A tyrosine stands at the end of a helix on the target, offering a binder both an aromatic face and a hydrogen-bonding hydroxyl. The target is the ATP-dependent Clp protease adaptor ClpS from an Acidobacteriota bacterium, and the binder is a 63-residue helical miniprotein. Every structure and binding outcome here is computed, not measured.

Target sequence: MSSAVVLPELGEEVFEGEEFRDEKEKLYYVILLNDEDHTYDYVIEMLVDLFGFDEGKAYDHTVEVDKKGHSRLVTLPLAQAERKRDQIHAYGADWRLERSQGAMAALVEPVE

Starting binder: QSLRELARRLRQLRRLMRRLMREFAASGGRDREVDEAEYRAFREFIAVRREYLEARRRARRRQ

Structure prediction before any mutation:
């Protein structure tokens, strides 16, 4: 069904939805996962670039990923958390390592 | 484009992305226009970064 009926209600509903947004905003962690195909320098550089962390904070997260297998980087609404996950996935392989074939992995999980 | 020019553009894009991230945070995570601008800046950053790394790889192969 090709509906060309573009009613003010559709635009209005989107507008009202934004004005009457859910008072209980759901938040999500962006979680970086460990792998053995990326150097510490890569992870630090990526976290500084994508999250604006200073190098000390980026290093702390890198150590946590290395030691615990994962690290919670930030807490964001769903769309923004997914965008950050996608940015991690797009950052690419570690040019320092021939065995690196792609980016690191990240998860988006509800805070609850 | 030279490695120097690519590196300069990367620095410019890093500064832009950092500024937009700060503006987004200051809005309480609610300014969609700033969020979209950061995404566009990120796409350019990744493209330039890819070009820079490839150019650097070609330079190393000539040695």
């Amino acid at each position: 069904m090709s509906s060309a009926v573009v009613l003010p209600e559709l635009g209005e509903e989107v507008f009202e939805g934004e004005e009457f947004r859910d008072e209980k905003e759901k938040l999500y962690y962006v979680i970086l996962l460990n792998d053995e195909d990326h150097t510490y320098d890569y992870v630090i550089e990526m976290l500084v670039d994508l999250f604006g962390f200073d190098e000390g904070k980026a290093y702390d997260h890198t150590v946590e990923v290395d030691k615990k297998g994962h690290s919670r980087l930030v807490t964001l609404p769903l769309a923004q958390a997914e965008r950050k996950r996608d940015q991690i996935h797009a950052y690419g392989a570690d040019w320092r390592l021939e065995r690196s074939q792609g980016a690191m992995a990240a998860l988006v999980e509800p805070v609850e | 484009q030279s490695l120097r020019e690519l590196a300069r553009r990367l620095r410019q894009l890093r500064r832009l992305m950092r500024r937009l991230m700060r503006e987004f945070a200051a809005s309480g995570g609610r300014d969609r226009e700033v969020d979209e601008a950061e995404y566009r800046a990120f796409r350019e950053f990744i493209a330039v970064r890819r070009e820079y790394l490839e150019a650097r790889r070609r330079a190393r192969r000539r040695q």

Each candidate is compared with the parent sequence, the best design up to that point. Replacements are always in the binder.

## Candidate 1

Assuming the binder acquires p.Ile46Ala, the predicted complex is far less stable. Ile46, in the binder's second helix, rests against target Tyr91, whereas alanine makes no lasting contact. A methyl group may be too little bulk here. The parent sequence stays.

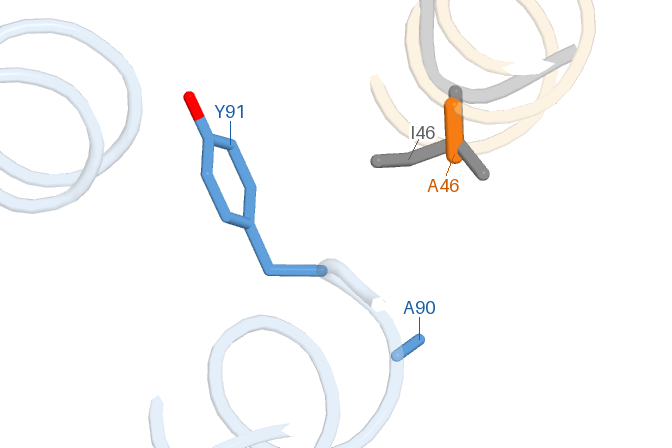
Binder p.Ile46Ala near target Ala90 and Tyr91, with the old side chain gray, the new one orange and target residues blue. Throughout, dashed lines are the polar contacts of just the one model drawn; the discussion ignores those that don't recur across predictions.

## Candidate 2

For this binder, p.Arg14His + p.Ile46Gly + p.Leu53Trp greatly hinders predicted binding. In the parent sequence, first-helix Arg14 forms salt bridges with target Glu45 and Asp49, while Ile46 and Leu53 meet target Tyr91 and Trp95. The candidate has no reliable placement and is dropped. Lost charge, helix-weakening glycine and bulky tryptophan could each contribute.

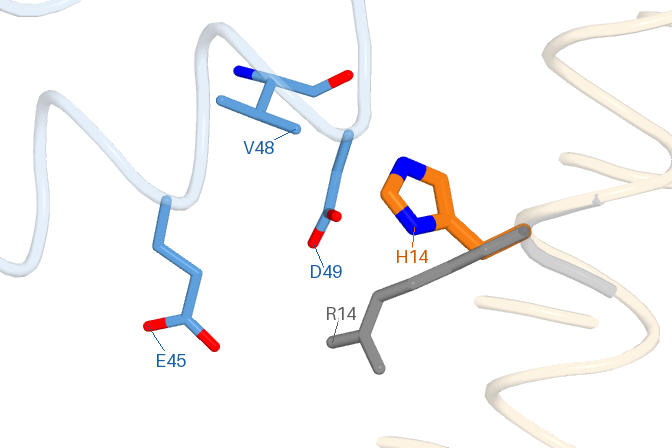
Binder p.Arg14His, overlaid on the earlier pose, near target Glu45, Val48 and Asp49.

## Candidate 3

The set p.Arg32Tyr + p.Phe42Tyr + p.Arg49Leu is modelled as strongly unfavorable. Along the parent's second helix, Arg32 has no steady partner, Phe42 nestles among target Leu50, Gln87 and Ala90, and Arg49 hydrogen-bonds to target Tyr91. The discarded candidate's pose is uncertain. Burying a hydroxyl or losing those hydrogen bonds may be costly.

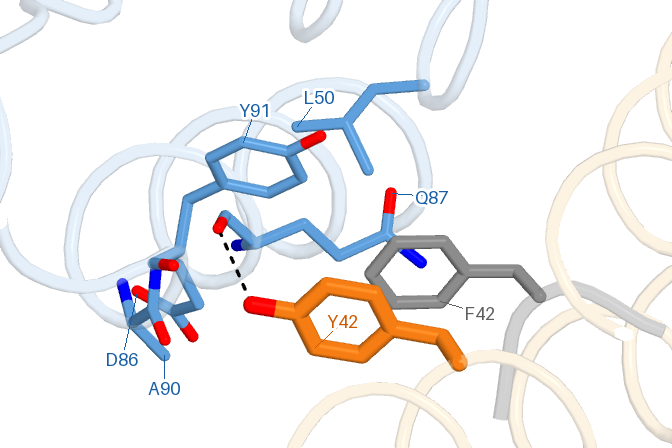
Binder p.Phe42Tyr near target Leu50, Gln87, Ala90 and Tyr91.

## Candidate 4

With p.Asp35Phe, the binder's predicted hold on the target tightens. Second-helix Asp35 hydrogen-bonds to target Gln80 and pairs with Arg83. Phenylalanine instead lies against target Gln80, Arg83 and Lys84, whose hydrocarbon stems plausibly suit a ring. The pose shifts, bringing binder Met21 to target Lys84 and binder Phe24 to target Leu76. This becomes the parent sequence.

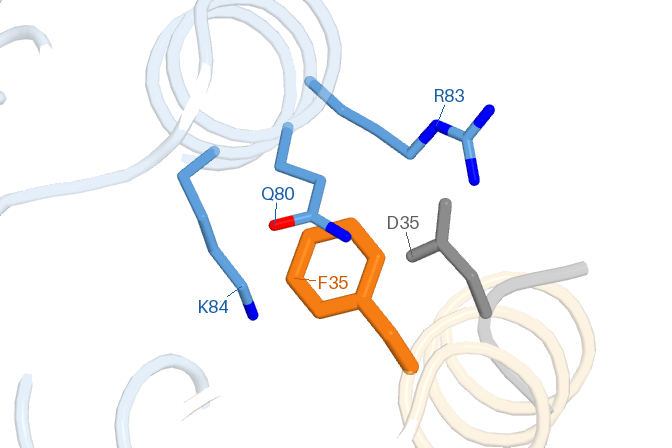
Binder p.Asp35Phe beside target Gln80, Arg83 and Lys84.

## Candidate 5

Once the binder acquires p.Ile46Val, the complex is expected to be more stable. Valine gives up isoleucine's contact with target Tyr91 and only grazes Ala90. Binder Met17 reaches target Asp49, while binder Leu53 leaves target Trp95. These contacts do not explain the gain, though valine retains branched bulk that alanine lacks. Val46 is carried forward.

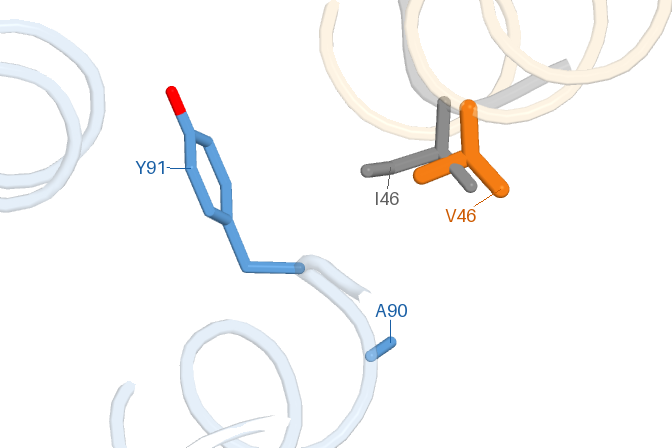
Binder p.Ile46Val near target Ala90 and Tyr91.

## Candidate 6

Here p.Arg14Ile severely hinders modelled binding. Arginine's salt bridges to target Glu45 and Asp49 give way to a faint brush with Asp49, which binder Met17 no longer reaches. This acidic patch appears to need a positive partner, so Arg14 stays.

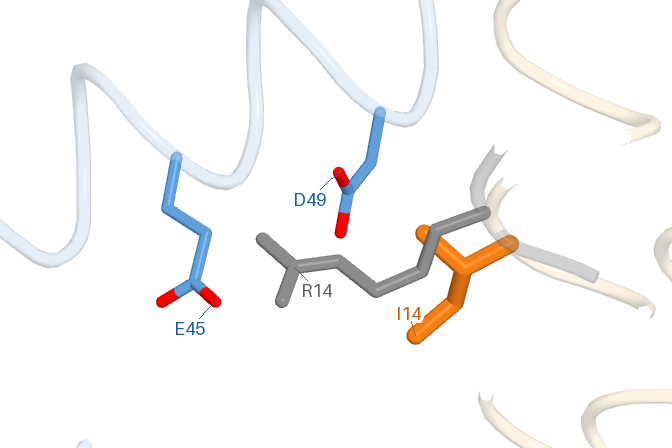
Binder p.Arg14Ile near target Glu45 and Asp49.

## Candidate 7

The combination p.Arg14Asn + p.Arg18Met + p.Met21Ala is predicted to be highly unfavorable. Both first-helix arginines pair with target Asp49, and Met21 leans on target Phe51 and Lys84. The candidate cannot be placed dependably and is set aside. It sheds charge and nonpolar surface together, so the cause is unresolved.

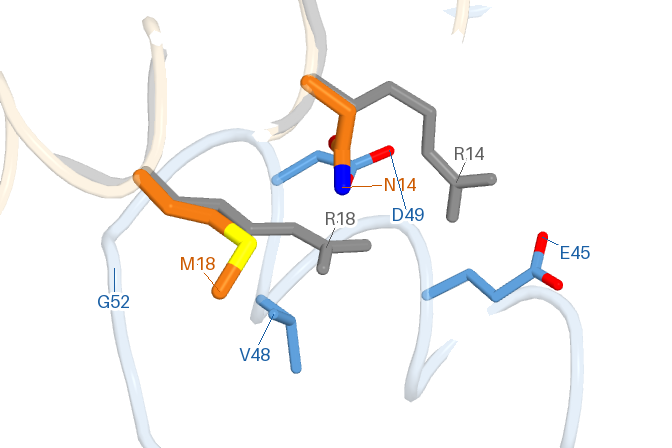
Binder p.Arg14Asn + p.Arg18Met, overlaid on the earlier pose, near target Glu45, Val48 and Asp49.

## Candidate 8

With p.Arg49Tyr, the computed hold loosens sharply. Second-helix Arg49 donates a hydrogen bond to the backbone of target Tyr91, and no trustworthy pose emerges with tyrosine. A rigid ring probably cannot mimic arginine's flexible reach toward the end of the target helix. Arg49 remains.

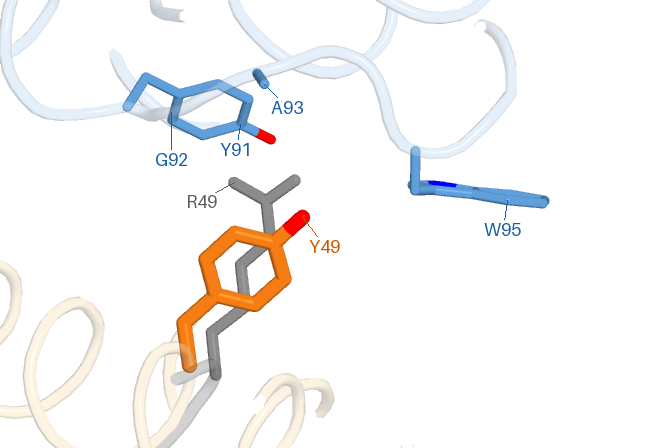
Binder p.Arg49Tyr near target Tyr91, Gly92, Ala93 and Trp95.

## Candidate 9

Given p.Arg14Lys + p.Ala25Phe + p.Val34Ala, the predicted complex is more stable. Lys14 preserves the salt bridges to target Glu45 and Asp49. First-helix Phe25 reaches target strand residues Val74 and Leu76, which alanine does not, and second-helix position 34 has no steady contact either way. The added hydrophobic contact is a plausible cause, but is not isolated. All three enter the parent sequence.

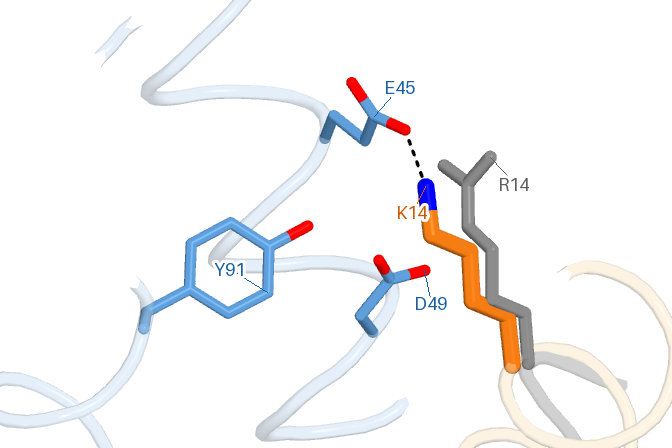
Binder p.Arg14Lys near target Glu45, Asp49 and Tyr91.

## Candidate 10

For this parent sequence, p.Phe35Gln + p.Glu38Leu + p.Tyr39Glu greatly hinders predicted binding. The original second-helix residues engage target Gln80, Arg83, Lys84 and Gln87. The candidate docks differently, with Leu38 against target Leu33 and Leu107, and Gln35 and Glu39 making only glancing contacts. Losing two rings and a salt bridge may unseat the helix. None is kept.

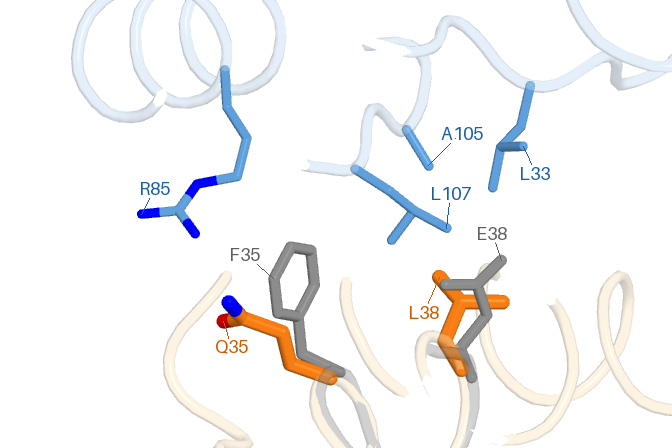
Binder p.Glu38Leu + p.Phe35Gln near target Leu33, Arg85 and Leu107, with the old binder overlaid on the new pose.

## Candidate 11

The replacement p.Arg18His has essentially no predicted effect. Arg18 touches target Val48 and forms a salt bridge with Asp49. Histidine instead hydrogen-bonds to the Val48 backbone and rests against Val48 and Gly52, which may compensate. The parent sequence keeps Arg18.

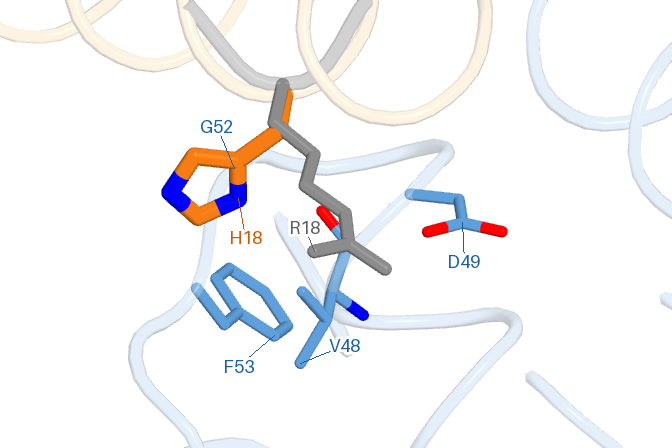
Binder p.Arg18His near target Val48, Asp49 and Gly52.

## Candidate 12

With p.Lys14Arg, the modelled hold is about unchanged, and Lys14 stays. Either residue bridges target Glu45 and Asp49, suggesting that a long, positive side chain is what matters. The gain in candidate 9 therefore probably comes from its other replacements.

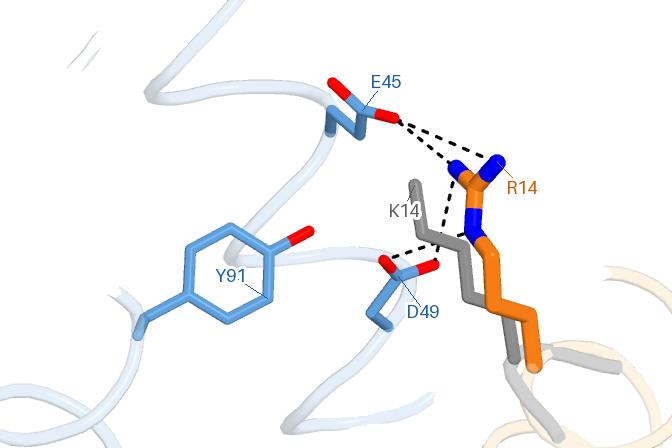
Binder p.Lys14Arg near target Glu45, Asp49 and Tyr91.

## Candidate 13

If the binder acquires p.Phe24Leu, the complex is expected to be much less stable. First-helix Phe24 covers target Leu76 and Gln80, while leucine merely skims Gln80. Binder Met17 and Arg18 also lose interactions with target Asp49, despite new contacts elsewhere. The larger ring may brace the whole helix, and it is retained.

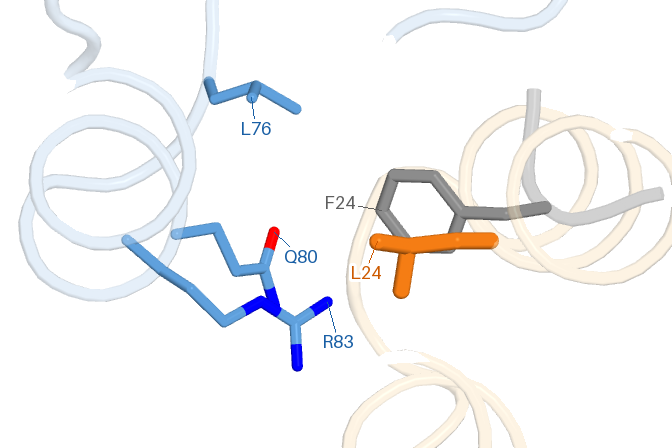
Binder p.Phe24Leu near target Leu76, Gln80 and Arg83.

## Candidate 14

Introducing p.Lys14Pro + p.Arg18Ala + p.Tyr39Arg badly hinders predicted binding. Lys14 and Arg18 pair with target Asp49, and Tyr39 lies against target Arg83. The candidate finds no convincing pose and is dropped. Lost salt bridges, proline within a helix and repulsion between arginines are all possible causes.

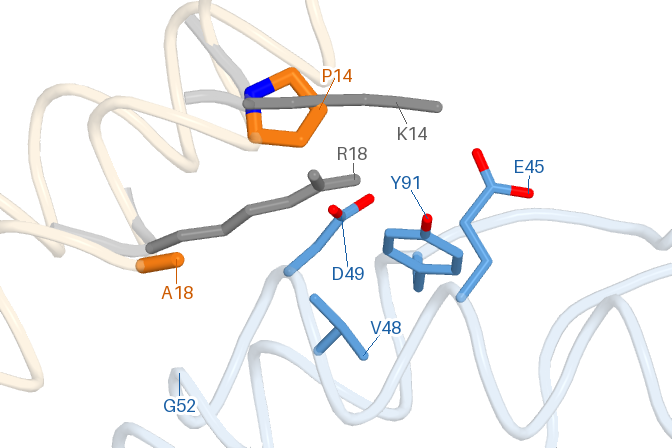
Binder p.Arg18Ala + p.Lys14Pro, overlaid on the earlier pose, near target Glu45, Val48 and Asp49.

## Candidate 15

The replacement p.Met21Phe is computed to be strongly unfavorable. Both side chains meet target Phe51 and Lys84, and binder Arg22 and Tyr39 even gain interactions, so the contacts leave the loss unexplained. Flexible methionine, which stays, may fit better than a rigid ring.

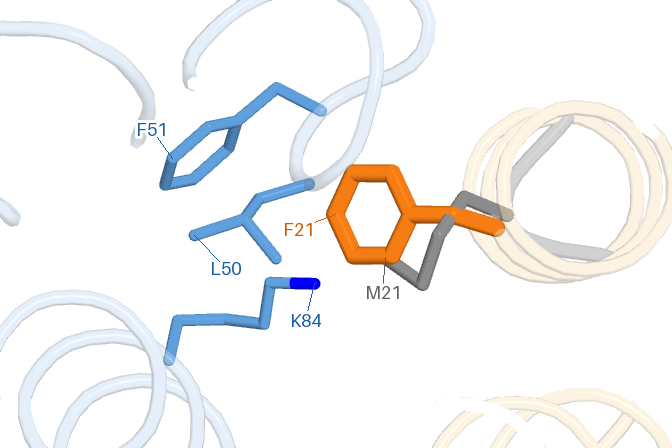
Binder p.Met21Phe near target Leu50, Phe51 and Lys84, with the old binder overlaid on the new pose.

## Candidate 16

With p.Glu38Thr, the predicted hold loosens drastically. Glu38 forms a salt bridge with target Lys84 and a hydrogen bond with Gln87, whereas the threonine candidate has no dependable placement. Short, neutral threonine probably cannot serve these partners, and it also suits helices less well. Glu38 remains.

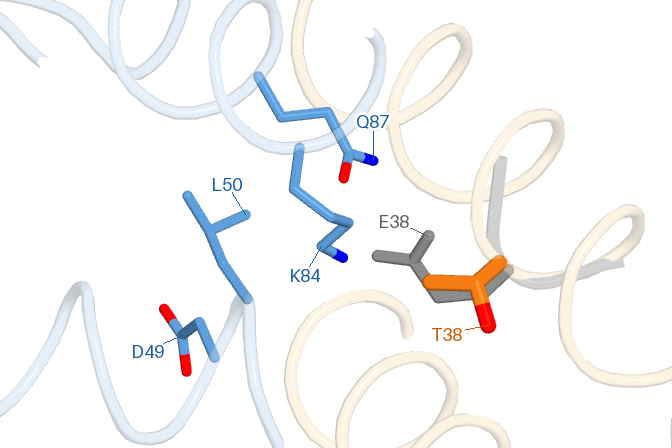
Binder p.Glu38Thr, overlaid on the earlier pose, near target Leu50, Lys84 and Gln87.

## Candidate 17

Assuming the binder acquires p.Lys14Gln + p.Arg18Asn + p.Phe45Trp, the modelled complex is far less stable. Neutral amides replace the partners of target Glu45 and Asp49, and a larger ring replaces second-helix Phe45, which abuts target Tyr91. The pose is unresolved and the candidate is dropped. Charge loss fits candidate 6, but crowding could contribute.

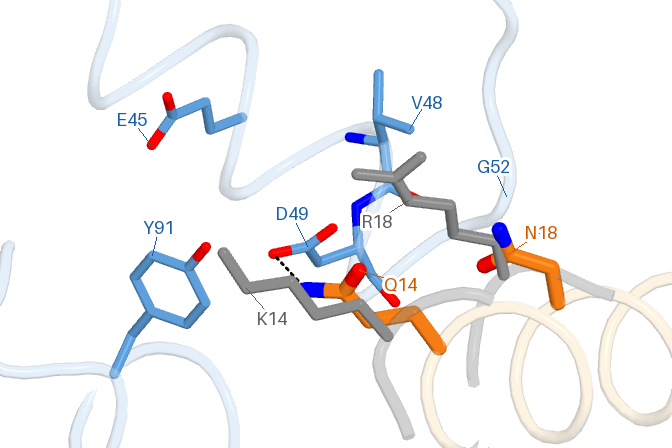
Binder p.Arg18Asn + p.Lys14Gln near target Glu45, Val48 and Asp49.

## The resulting binder

The best design is candidate 9, which carries p.Arg14Lys + p.Ala25Phe + p.Val34Ala + p.Asp35Phe + p.Ile46Val. It is predicted to bind far better than the starting binder, with a confidently modelled interface.

Final binder: QSLRELARRLRQLKRLMRRLMREFFASGGRDREAFEAEYRAFREFVAVRREYLEARRRARRRQ

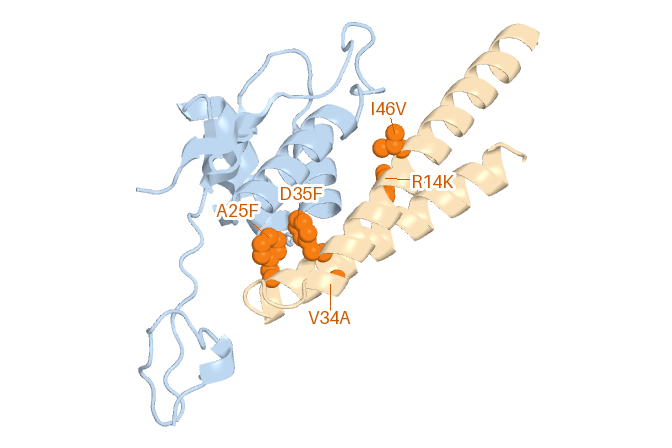
The whole final complex, with the target pale blue, the binder pale orange and side chains that differ from the start as orange spheres.

## What this target wants

On the binder's first helix, the predictions favor lysine or arginine at 14, facing target Glu45 and Asp49. Position 18 accepts arginine or histidine. Methionine suits 21, beside target Phe51 and Lys84, and phenylalanine suits 24, over target Leu76 and Gln80. Phenylalanine at 25 probably helps by covering target Val74 and Leu76.

On the second helix, they favor phenylalanine at 35 against target Gln80, Arg83 and Lys84, glutamate at 38 for target Lys84 and Gln87, valine at 46, and arginine at 49 for the backbone of target Tyr91 and Ala93. Binder Tyr39, Phe42 and Phe45 add aromatic contacts, though none is tested alone.

The predictions argue against removing the charge at 14, 38 or 49, shrinking 24 to leucine or 46 to alanine, and putting phenylalanine at 21.